# A nanobody against the clock protein KaiB

A phenylalanine on a β-strand of KaiB marks the site addressed here, with aliphatic side chains nearby and charged residues on the surrounding loops and helix. The target was this circadian clock protein from Pseudomonadota, and the binder was a 114-residue nanobody. All structures and binding outcomes below were computed, and none was measured.

Target sequence: MTSDAAVPIPDPGRYKLCLFVTGSTPRSARAIENMQKICDENLHGRYDLEIIDVYENPEATRDLQIIATPTLVKILPEPLRRIIGDLSDKERVLAGLNLAPVGAAHNRSK

Starting nanobody: QVQLVESGGGLVQAEGSLRLSCLVSGDVGIIFYMGWYRQAPGKQREFVARIFGDGGTEYADSVRGRFTISKDNSKKTLYLQMGSLQPEDTAVYYCRLVSFESYWGQGTQVTVSS

Folding the sequences together gives this model.
């Protein structure tokens, strides 16, 4: 099977993101808040973020029994990437999303 | 085990039309999107069109306005309606399904004669 790495990224300025959470817990709320802040500060409207509660999606629940929550999935640009955890480490999240680090990296020094 | 089976390829004259189908079998779980890609001889595989779970679509600039992607969830089938075909559309067309894993069909040949 051909590697997915051969498909070029068509538009690096637009992101489609999905955040999987488990119920209405403080950890879920924190992940949502963290991701919304990261998107607002770094993507400036160049994103679509969908929040999926695995309890309310039976297909995801079966598939996600082997996947920890919270989990962020970058669906676009290709390739698909995922970051597990509550997304509290902004620099790690941005690095995992392969985003330009200018705003995030310089803010870390403070 | 997930399988994707394409059909509908063939030989067609320029300005003609074809409809490709991709039947999905097996239990995938969540589907982030499905799409069509193509590879012409001597070229890299390129994106053609994709459709998301919410029905949103994206197209490569080279096919926008001529091709339409759609799906029928009850039949587990992805479609690509190709109109106004040109010789440069000649390629092997591959169906792709993107879940936590990525699945590809075997491809179907589309040949557009001038």
């Amino acid at each position: 099977m051909t590697s997915d790495a051969a498909v070029p990224i068509p538009d690096p300025g637009r992101y489609k993101l999905c955040l999987f959470v488990t119920g209405s817990t403080p950890r879920s709320a924190r992940a949502i808040e963290n991701m919304q802040k990261i998107c607002d500060e770094n993507l400036h409207g160049r994103y679509d973020l969908e929040i999926i509660d695995v309890y309310e999606n039976p297909e995801a629940t079966r598939d996600l029994q082997i996947i920890a929550t919270p989990t962020l999935v970058k669906i676009l640009p290709e390739p698909l990437r995922r970051i597990i955890g509550d997304l509290s480490d902004k620099e790690r999240v941005l690095a995992g999303l392969n985003l330009a680090p200018v705003g995030a990296a310089h803010n870390r020094s403070k | 085990q997930v399988q994707l089976v394409e059909s509908g390829g063939g030989l067609v004259q320029a300005e003609g039309s074809l409809r490709l189908s991709c039947l999905v079998s097996g239990d995938v779980g969540i589907i982030f999107y499905m799409g069509w890609y193509r590879q012409a001889p001597g070229k890299q595989r390129e994106f053609v069109a994709r459709i998301f779970g919410d029905g949103g679509t994206e197209y490569a600039d080279s096919v926008r306005g001529r091709f339409t992607i759609s799906k029928d969830n009850s039949k587990k089938t992805l479609y690509l309606q190709m109109g106004s075909l040109q010789p440069e559309d000649t390629a092997v067309y591959y169906c792709r399904l993107v879940s936590f894993e990525s699945y590809w069909g075997q491809g179907t040949q589309v040949t557009v004669s001038s």

Numbering is sequential along each chain and follows no antibody scheme. Every substitution was in the binder, and each mutant was built on and compared with the working design, the best sequence up to that point.

## 1. Phe52Tyr

Predicted affinity with Phe52Tyr was severely compromised. In CDR2, Phe52 had rested against the target's Lys16 and Leu76, but the mutant could not be placed reliably on KaiB. The added hydroxyl may have lacked room or a polar partner.

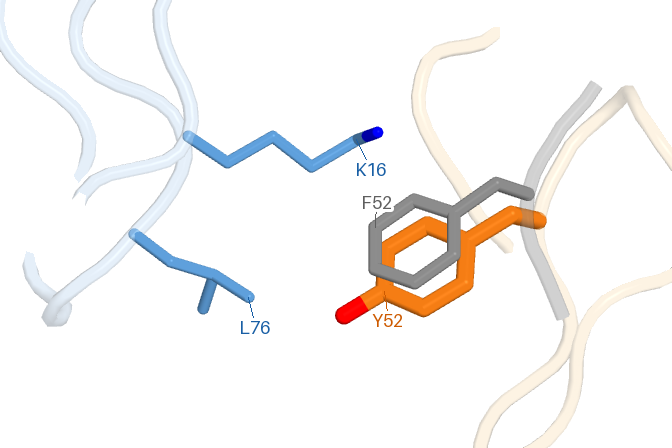
Phe52Tyr beside the target's Lys16 and Leu76, with the old side chain gray, the new one orange and target residues blue. These views use one predicted model apiece and draw its polar contacts as dashes; a bond that most other predictions lack is treated as absent in the text.

## 2. Phe32Tyr

In the Phe32Tyr mutant, modelled recognition of KaiB was far poorer than in the working design. Phe32 of CDR1 had sat among the target's Phe20, Val73, Ile75 and Leu80, and tyrosine left no dependable binding mode. These nonpolar side chains would offer a hydroxyl nothing in return for the water it shed.

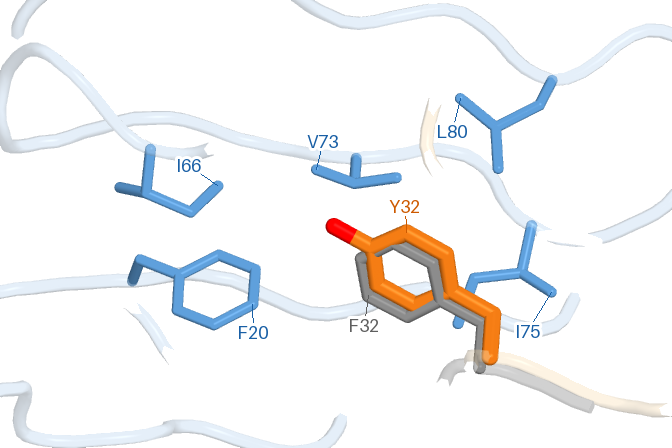
Phe32Tyr with the target's Phe20, Ile66, Val73, Ile75 and Leu80.

## 3. Gly29Tyr and Phe32Val

With Gly29Tyr and Phe32Val in place, the binder was predicted to bind much worse. Gly29 in CDR1 had only grazed the target's Glu59 and Asp63, while Phe32 had occupied the hydrophobic patch. The complex became uncertain, and this mutant alone could not separate added bulk at one position from lost bulk at the other.

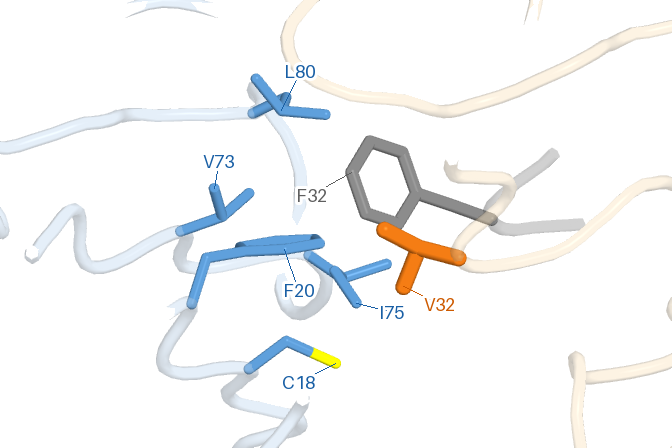
Phe32Val with the target's Cys18, Phe20, Val73, Ile75 and Leu80.

## 4. Phe32Val

The Phe32Val form gripped the target far less tightly in the prediction. It too had no trustworthy placement, so this substitution was enough to account for the previous result. Valine is hydrophobic, but was probably too short to span the target's Phe20, Val73, Ile75 and Leu80.

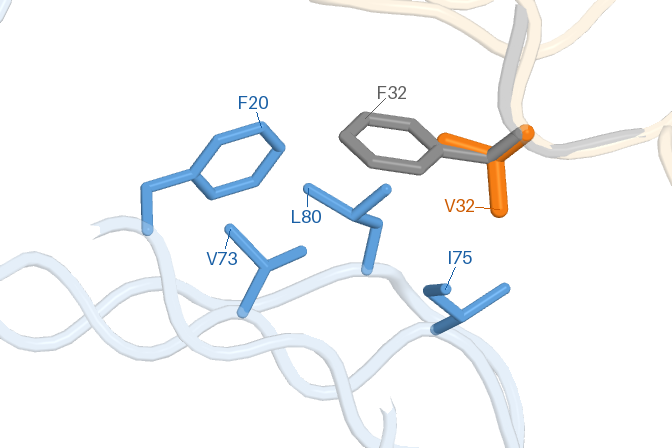
Phe32Val laid onto the earlier design's pose, with the target's Phe20, Val73, Ile75 and Leu80.

## 5. Tyr33Phe and Glu58Asp

The mutant combining Tyr33Phe and Glu58Asp was expected to bind about as well as the working design, and was not kept. In CDR1, Tyr33 had lain against the target's Ile75 and Leu76, and phenylalanine retained only Ile75. Position 58 in CDR2 brushed Leu76 with either acid. The binder's Asp54 gained a salt bridge to the target's Lys16 but also approached the like-charged Glu50, effects that may have cancelled. The Tyr33 hydroxyl appeared dispensable in this combination.

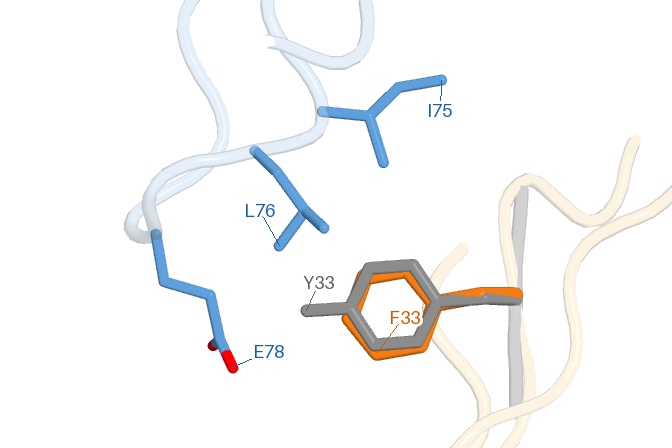
Tyr33Phe with the target's Ile75, Leu76 and Glu78.

## 6. Phe32Arg

The Phe32Arg substitution sharply reduced predicted affinity. No credible complex replaced the one in which Phe32 met the target's Phe20, Val73, Ile75 and Leu80. Arginine had the length, but presumably brought a charge onto a nonpolar surface. With tyrosine and valine also disfavored, the position seemed to need both size and a wholly nonpolar side chain.

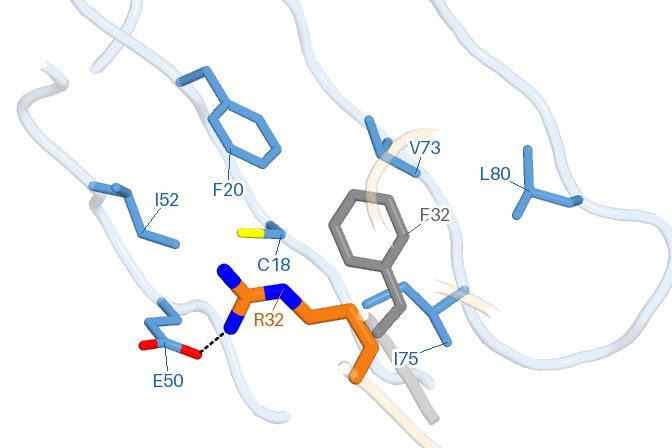
Phe32Arg with the target's Cys18, Phe20, Glu50, Ile52, Val73, Ile75 and Leu80.

## 7. Gly29Pro

Predicted affinity with Gly29Pro was essentially unaltered, and glycine stayed. Glycine had skimmed the target's Glu59 and Asp63, and proline skimmed only Asp63. This part of CDR1 apparently tolerated a stiffer backbone without profiting from it.

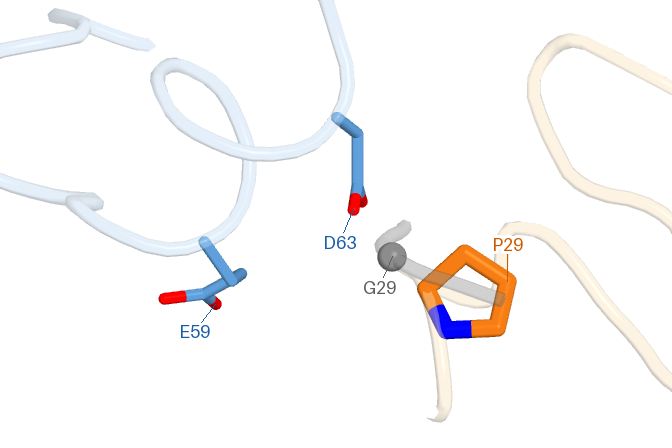
Gly29Pro near the target's Glu59 and Asp63.

## 8. Tyr33Lys and Phe100Tyr

With Tyr33Lys and Phe100Tyr, computed recognition was much poorer than in the working design. Tyr33 had covered the target's Ile75 and Leu76, and Phe100 in CDR3 had touched Phe20, Asp63, Ile67 and Arg82. The mutant's position on KaiB was unresolved. Trading a ring for a charge beside two aliphatic residues could be costly, but neither substitution was isolated here.

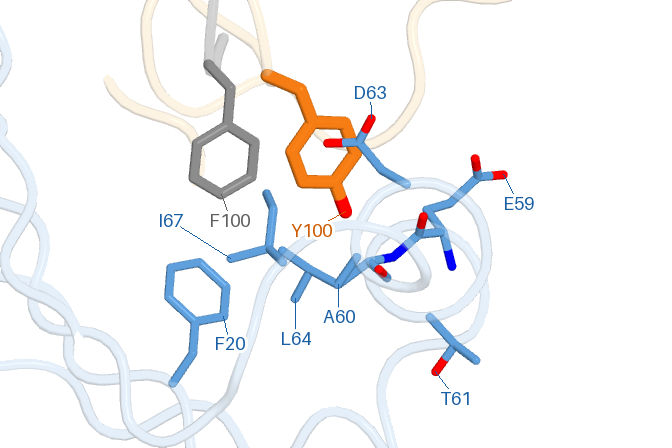
Phe100Tyr laid onto the earlier design's pose, with target residues including Phe20, Asp63, Leu64 and Ile67.

## 9. Ile30Ser

With Ile30Ser in place, the nanobody was modelled as a far worse binder. Ile30 in CDR1 had leaned on the target's Phe20, and the serine mutant found no convincing fit. A small polar side chain probably could not supply the nonpolar surface that this ring favored.

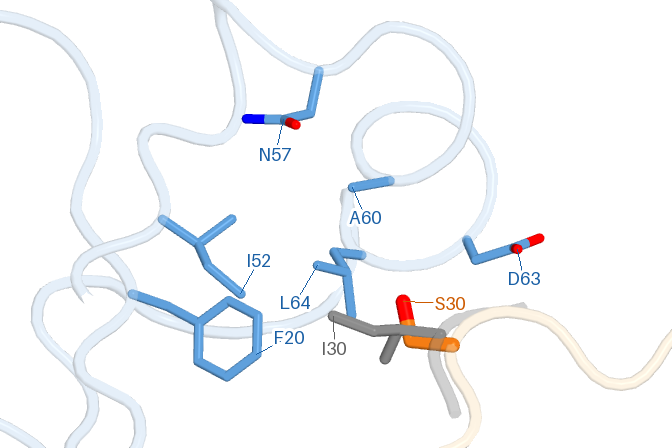
Ile30Ser with the target's Phe20, Ile52, Asn57, Ala60, Asp63 and Leu64.

## 10. Tyr33Leu

The Tyr33Leu form was predicted to hold KaiB much less tightly. Tyrosine's contacts with the target's Ile75 and Leu76 gave way to an uncertain complex. Since phenylalanine had been tolerated in mutant 5, a flat aromatic ring seemed to matter more than hydrophobicity alone.

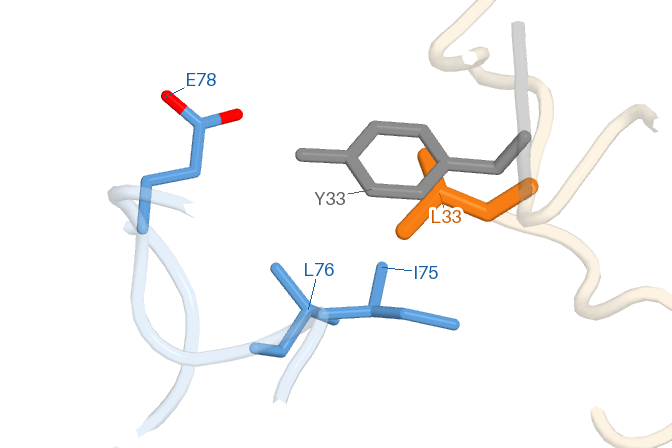
Tyr33Leu with the target's Ile75, Leu76 and Glu78.

## 11. Arg96Asn

The Arg96Asn mutant was expected to bind roughly as well as the working design, and was not adopted. Arg96 in CDR3 had formed a salt bridge with the target's Glu78, whereas asparagine made no lasting contact. The bridge may have been redundant, because in the working design the binder's Arg50 and framework Tyr37 also engaged Glu78.

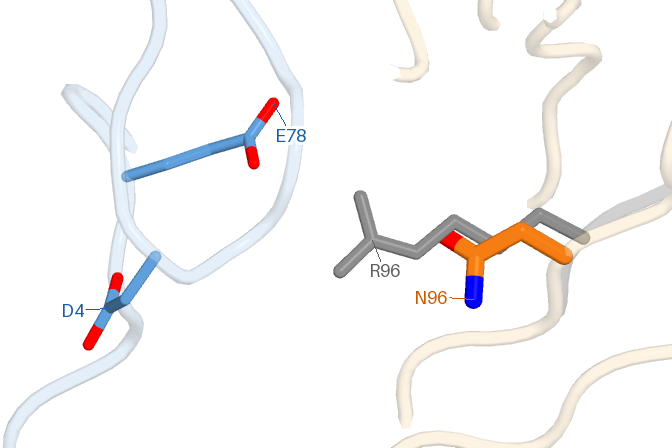
Arg96Asn with the target's Asp4 and Glu78.

## 12. Arg96Lys

The Arg96Lys substitution was about neutral for predicted affinity, so arginine remained. Lysine preserved the salt bridge to the target's Glu78. Keeping the charge and removing it had now given similar results, suggesting that this ion pair contributed little.

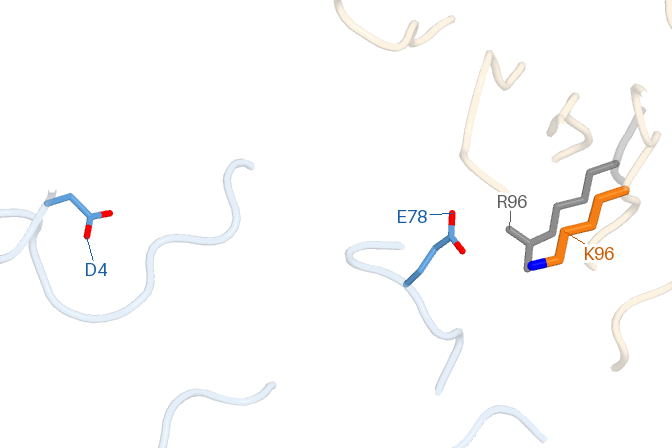
Arg96Lys with the target's Asp4 and Glu78.

## 13. Val98Phe

Modelled affinity with Val98Phe was heavily compromised. Val98 in CDR3 had made only glancing contact with the target's Leu80, and the mutant had no reliable docking position. A light contact evidently did not guarantee spare room, and the ring may have crowded the target or the binder's own loops.

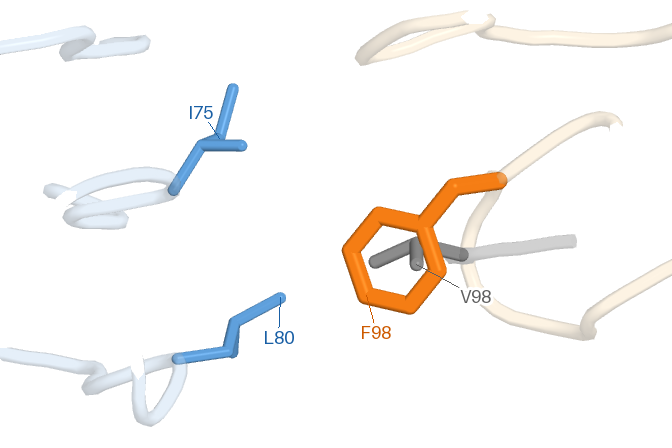
Val98Phe with the target's Ile75 and Leu80.

## 14. Val28Asn

In the Val28Asn mutant, predicted recognition about equalled that of the working design, which was retained. Val28 in CDR1 had just reached the target's Asp63, and asparagine held no persistent contact. The position seemed too peripheral for its polarity to matter.

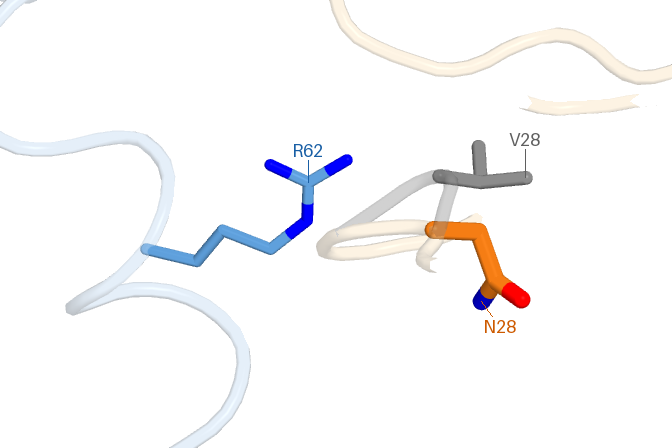
Val28Asn with the target's Arg62.

## 15. Phe100Gln

With Phe100Gln in place, the binder was expected to bind far worse. Phe100 had bridged the target's Phe20, Asp63, Ile67 and Arg82, and without it the binding mode was undefined. A flexible amide was probably a poor replacement for a ring able to meet both hydrophobic side chains and an arginine.

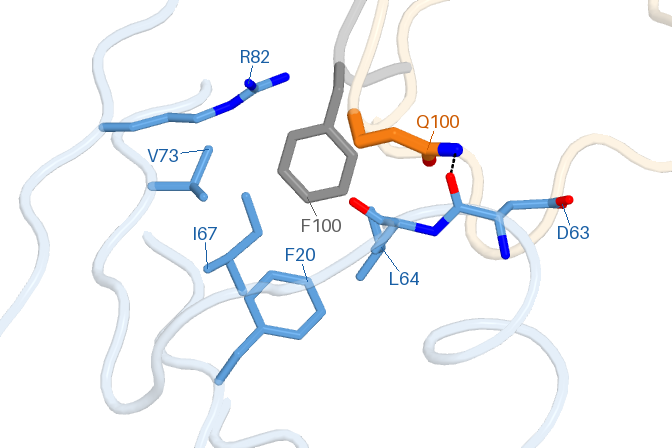
Phe100Gln with the target's Phe20, Asp63, Leu64, Ile67, Val73 and Arg82.

## 16. Tyr33Glu and Asp54Asn

The form carrying Tyr33Glu and Asp54Asn had a much weaker computed grip. Tyr33 had covered the target's Ile75 and Leu76, Asp54 in CDR2 had lightly touched Lys16, and the mutant could not be positioned with confidence. The result fitted the other losses of a ring at position 33, although a contribution from Asp54Asn could not be excluded.

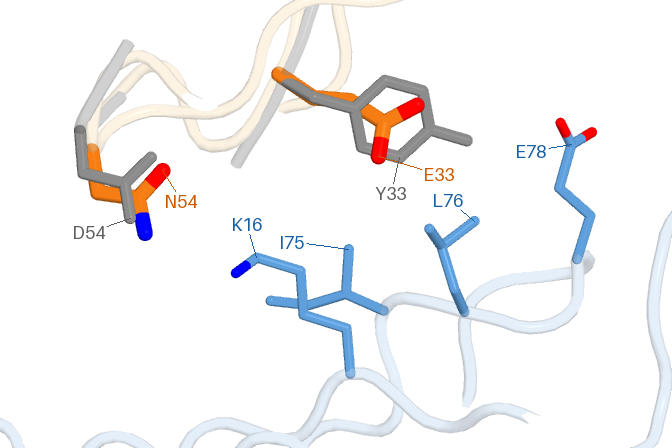
Tyr33Glu and Asp54Asn laid onto the earlier design's pose, with the target's Lys16, Ile75, Leu76 and Glu78.

## 17. Ile30Val and Ser102Asp

The mutant with Ile30Val and Ser102Asp was predicted to bind more tightly, and became the working design. Val30 kept isoleucine's contact with the target's Phe20, added Glu59 and Ala60, and made a backbone hydrogen bond to Asp63. The binder's Phe100 also reached the target's Val73. Position 102 in CDR3 had no stable contact before or after.

Unlike serine, valine remained nonpolar and branched, and its smaller size may have let CDR1 settle closer. Neither substitution was tested alone, however, so the gain belonged to the pair.

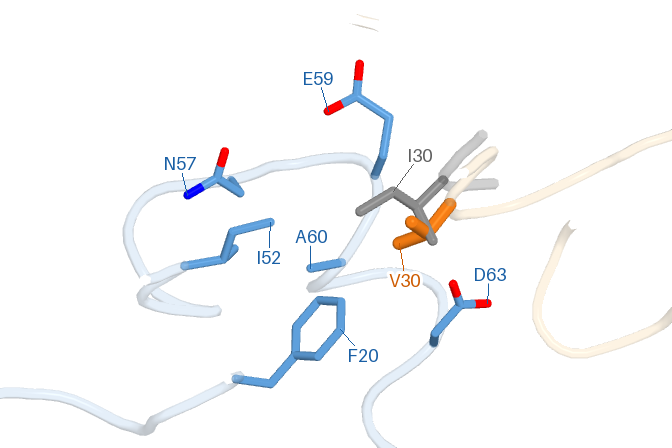
Ile30Val with the target's Phe20, Ile52, Asn57, Glu59, Ala60 and Asp63.

## 18. Phe100Tyr

The Phe100Tyr substitution enhanced predicted affinity and was carried forward. Tyrosine kept the ring's contacts with the target's Phe20, Ile67, Val73 and Arg82, and added a backbone hydrogen bond to Arg82. The binder's Asp27 gained a backbone hydrogen bond to the target's Arg62 and Val30 reached Ile52, while Phe32 lost touch with Leu80.

The benefit may have come from a small reseating of the loops with the aromatic ring preserved. This result pointed toward Tyr33Lys as the liability in mutant 8, though that mutant had a different background.

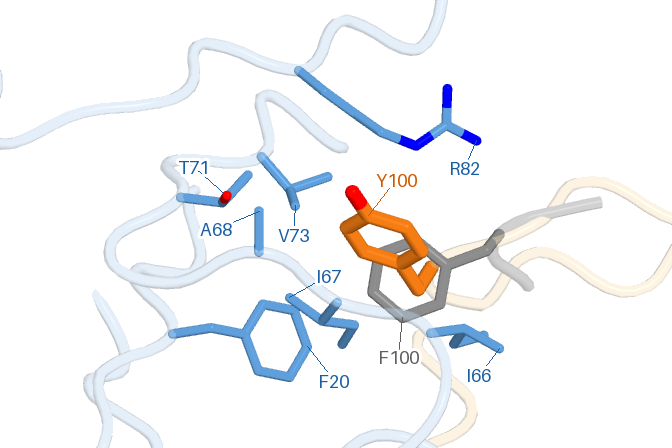
Phe100Tyr with the target's Phe20, Ile66, Ile67, Ala68, Thr71, Val73 and Arg82.

## 19. Ser99Asp

Predicted affinity with Ser99Asp was improved, and the substitution was kept. Ser99 in CDR3 had only brushed the target's Leu80, whereas aspartate formed a salt bridge with Arg62 on the helix. The binder's Asp102 also came to rest against Leu80. A complementary charge probably turned a marginal position into a useful one.

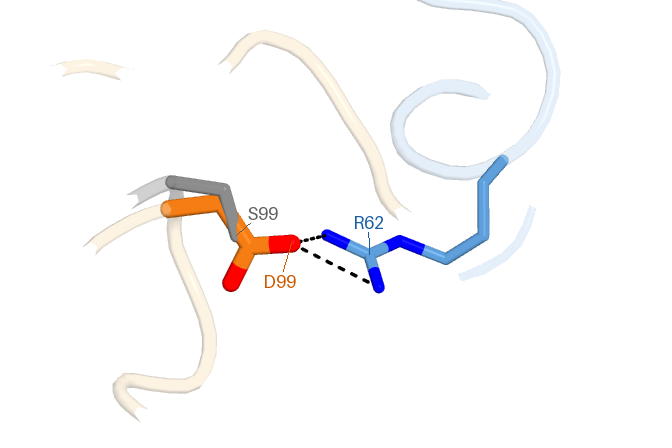
Ser99Asp with the target's Arg62.

## The final design

Mutant 19 was the best overall. It carried Ile30Val, Ser99Asp, Phe100Tyr and Ser102Asp, had a confidently modelled interface, and was predicted to bind far better than the starting nanobody.

Final sequence: QVQLVESGGGLVQAEGSLRLSCLVSGDVGVIFYMGWYRQAPGKQREFVARIFGDGGTEYADSVRGRFTISKDNSKKTLYLQMGSLQPEDTAVYYCRLVDYEDYWGQGTQVTVSS

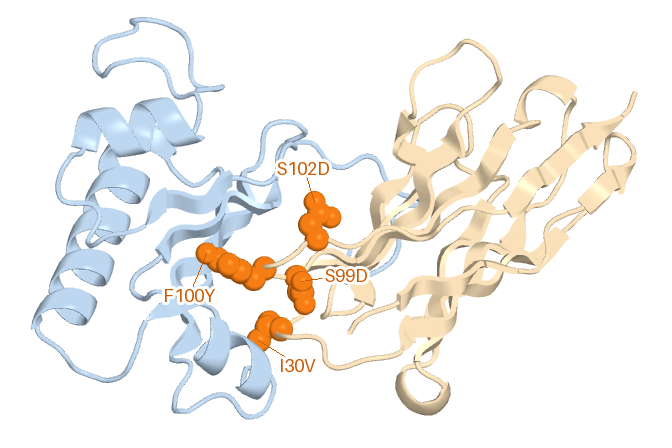
The whole final complex, with KaiB pale blue, the binder pale orange and side chains that differ from the start as orange spheres.

## What KaiB wants from a binder

The predictions favored aromatic rings over the target's hydrophobic strands. Phenylalanine was preferred at binder position 32, where it finally met the target's Cys18, Phe20, Val73 and Ile75, and at position 52, against Lys16 and Leu76. Position 33 needed a ring over Ile75, with tyrosine or apparently phenylalanine serving. Position 100 did best with tyrosine, against Ile67, Val73 and Arg82. Compact, branched nonpolar side chains suited positions 30 and 98.

Among the polar contacts, the models favored aspartate at binder position 99 facing the target's Arg62, which Asp27 and Tyr103 also engaged. The binder's Tyr37 and Arg50 held the target's Glu78, but were never varied. Positions 28, 29 and 96 accepted the single substitutions tried, without benefit.

The predictions argued against a hydroxyl on the ring at 32 or 52, nonaromatic residues at 32, 33 or 100, serine at 30 and a bulky ring at 98. They favored preserving the hydrophobic center and refining the fit and charge around it.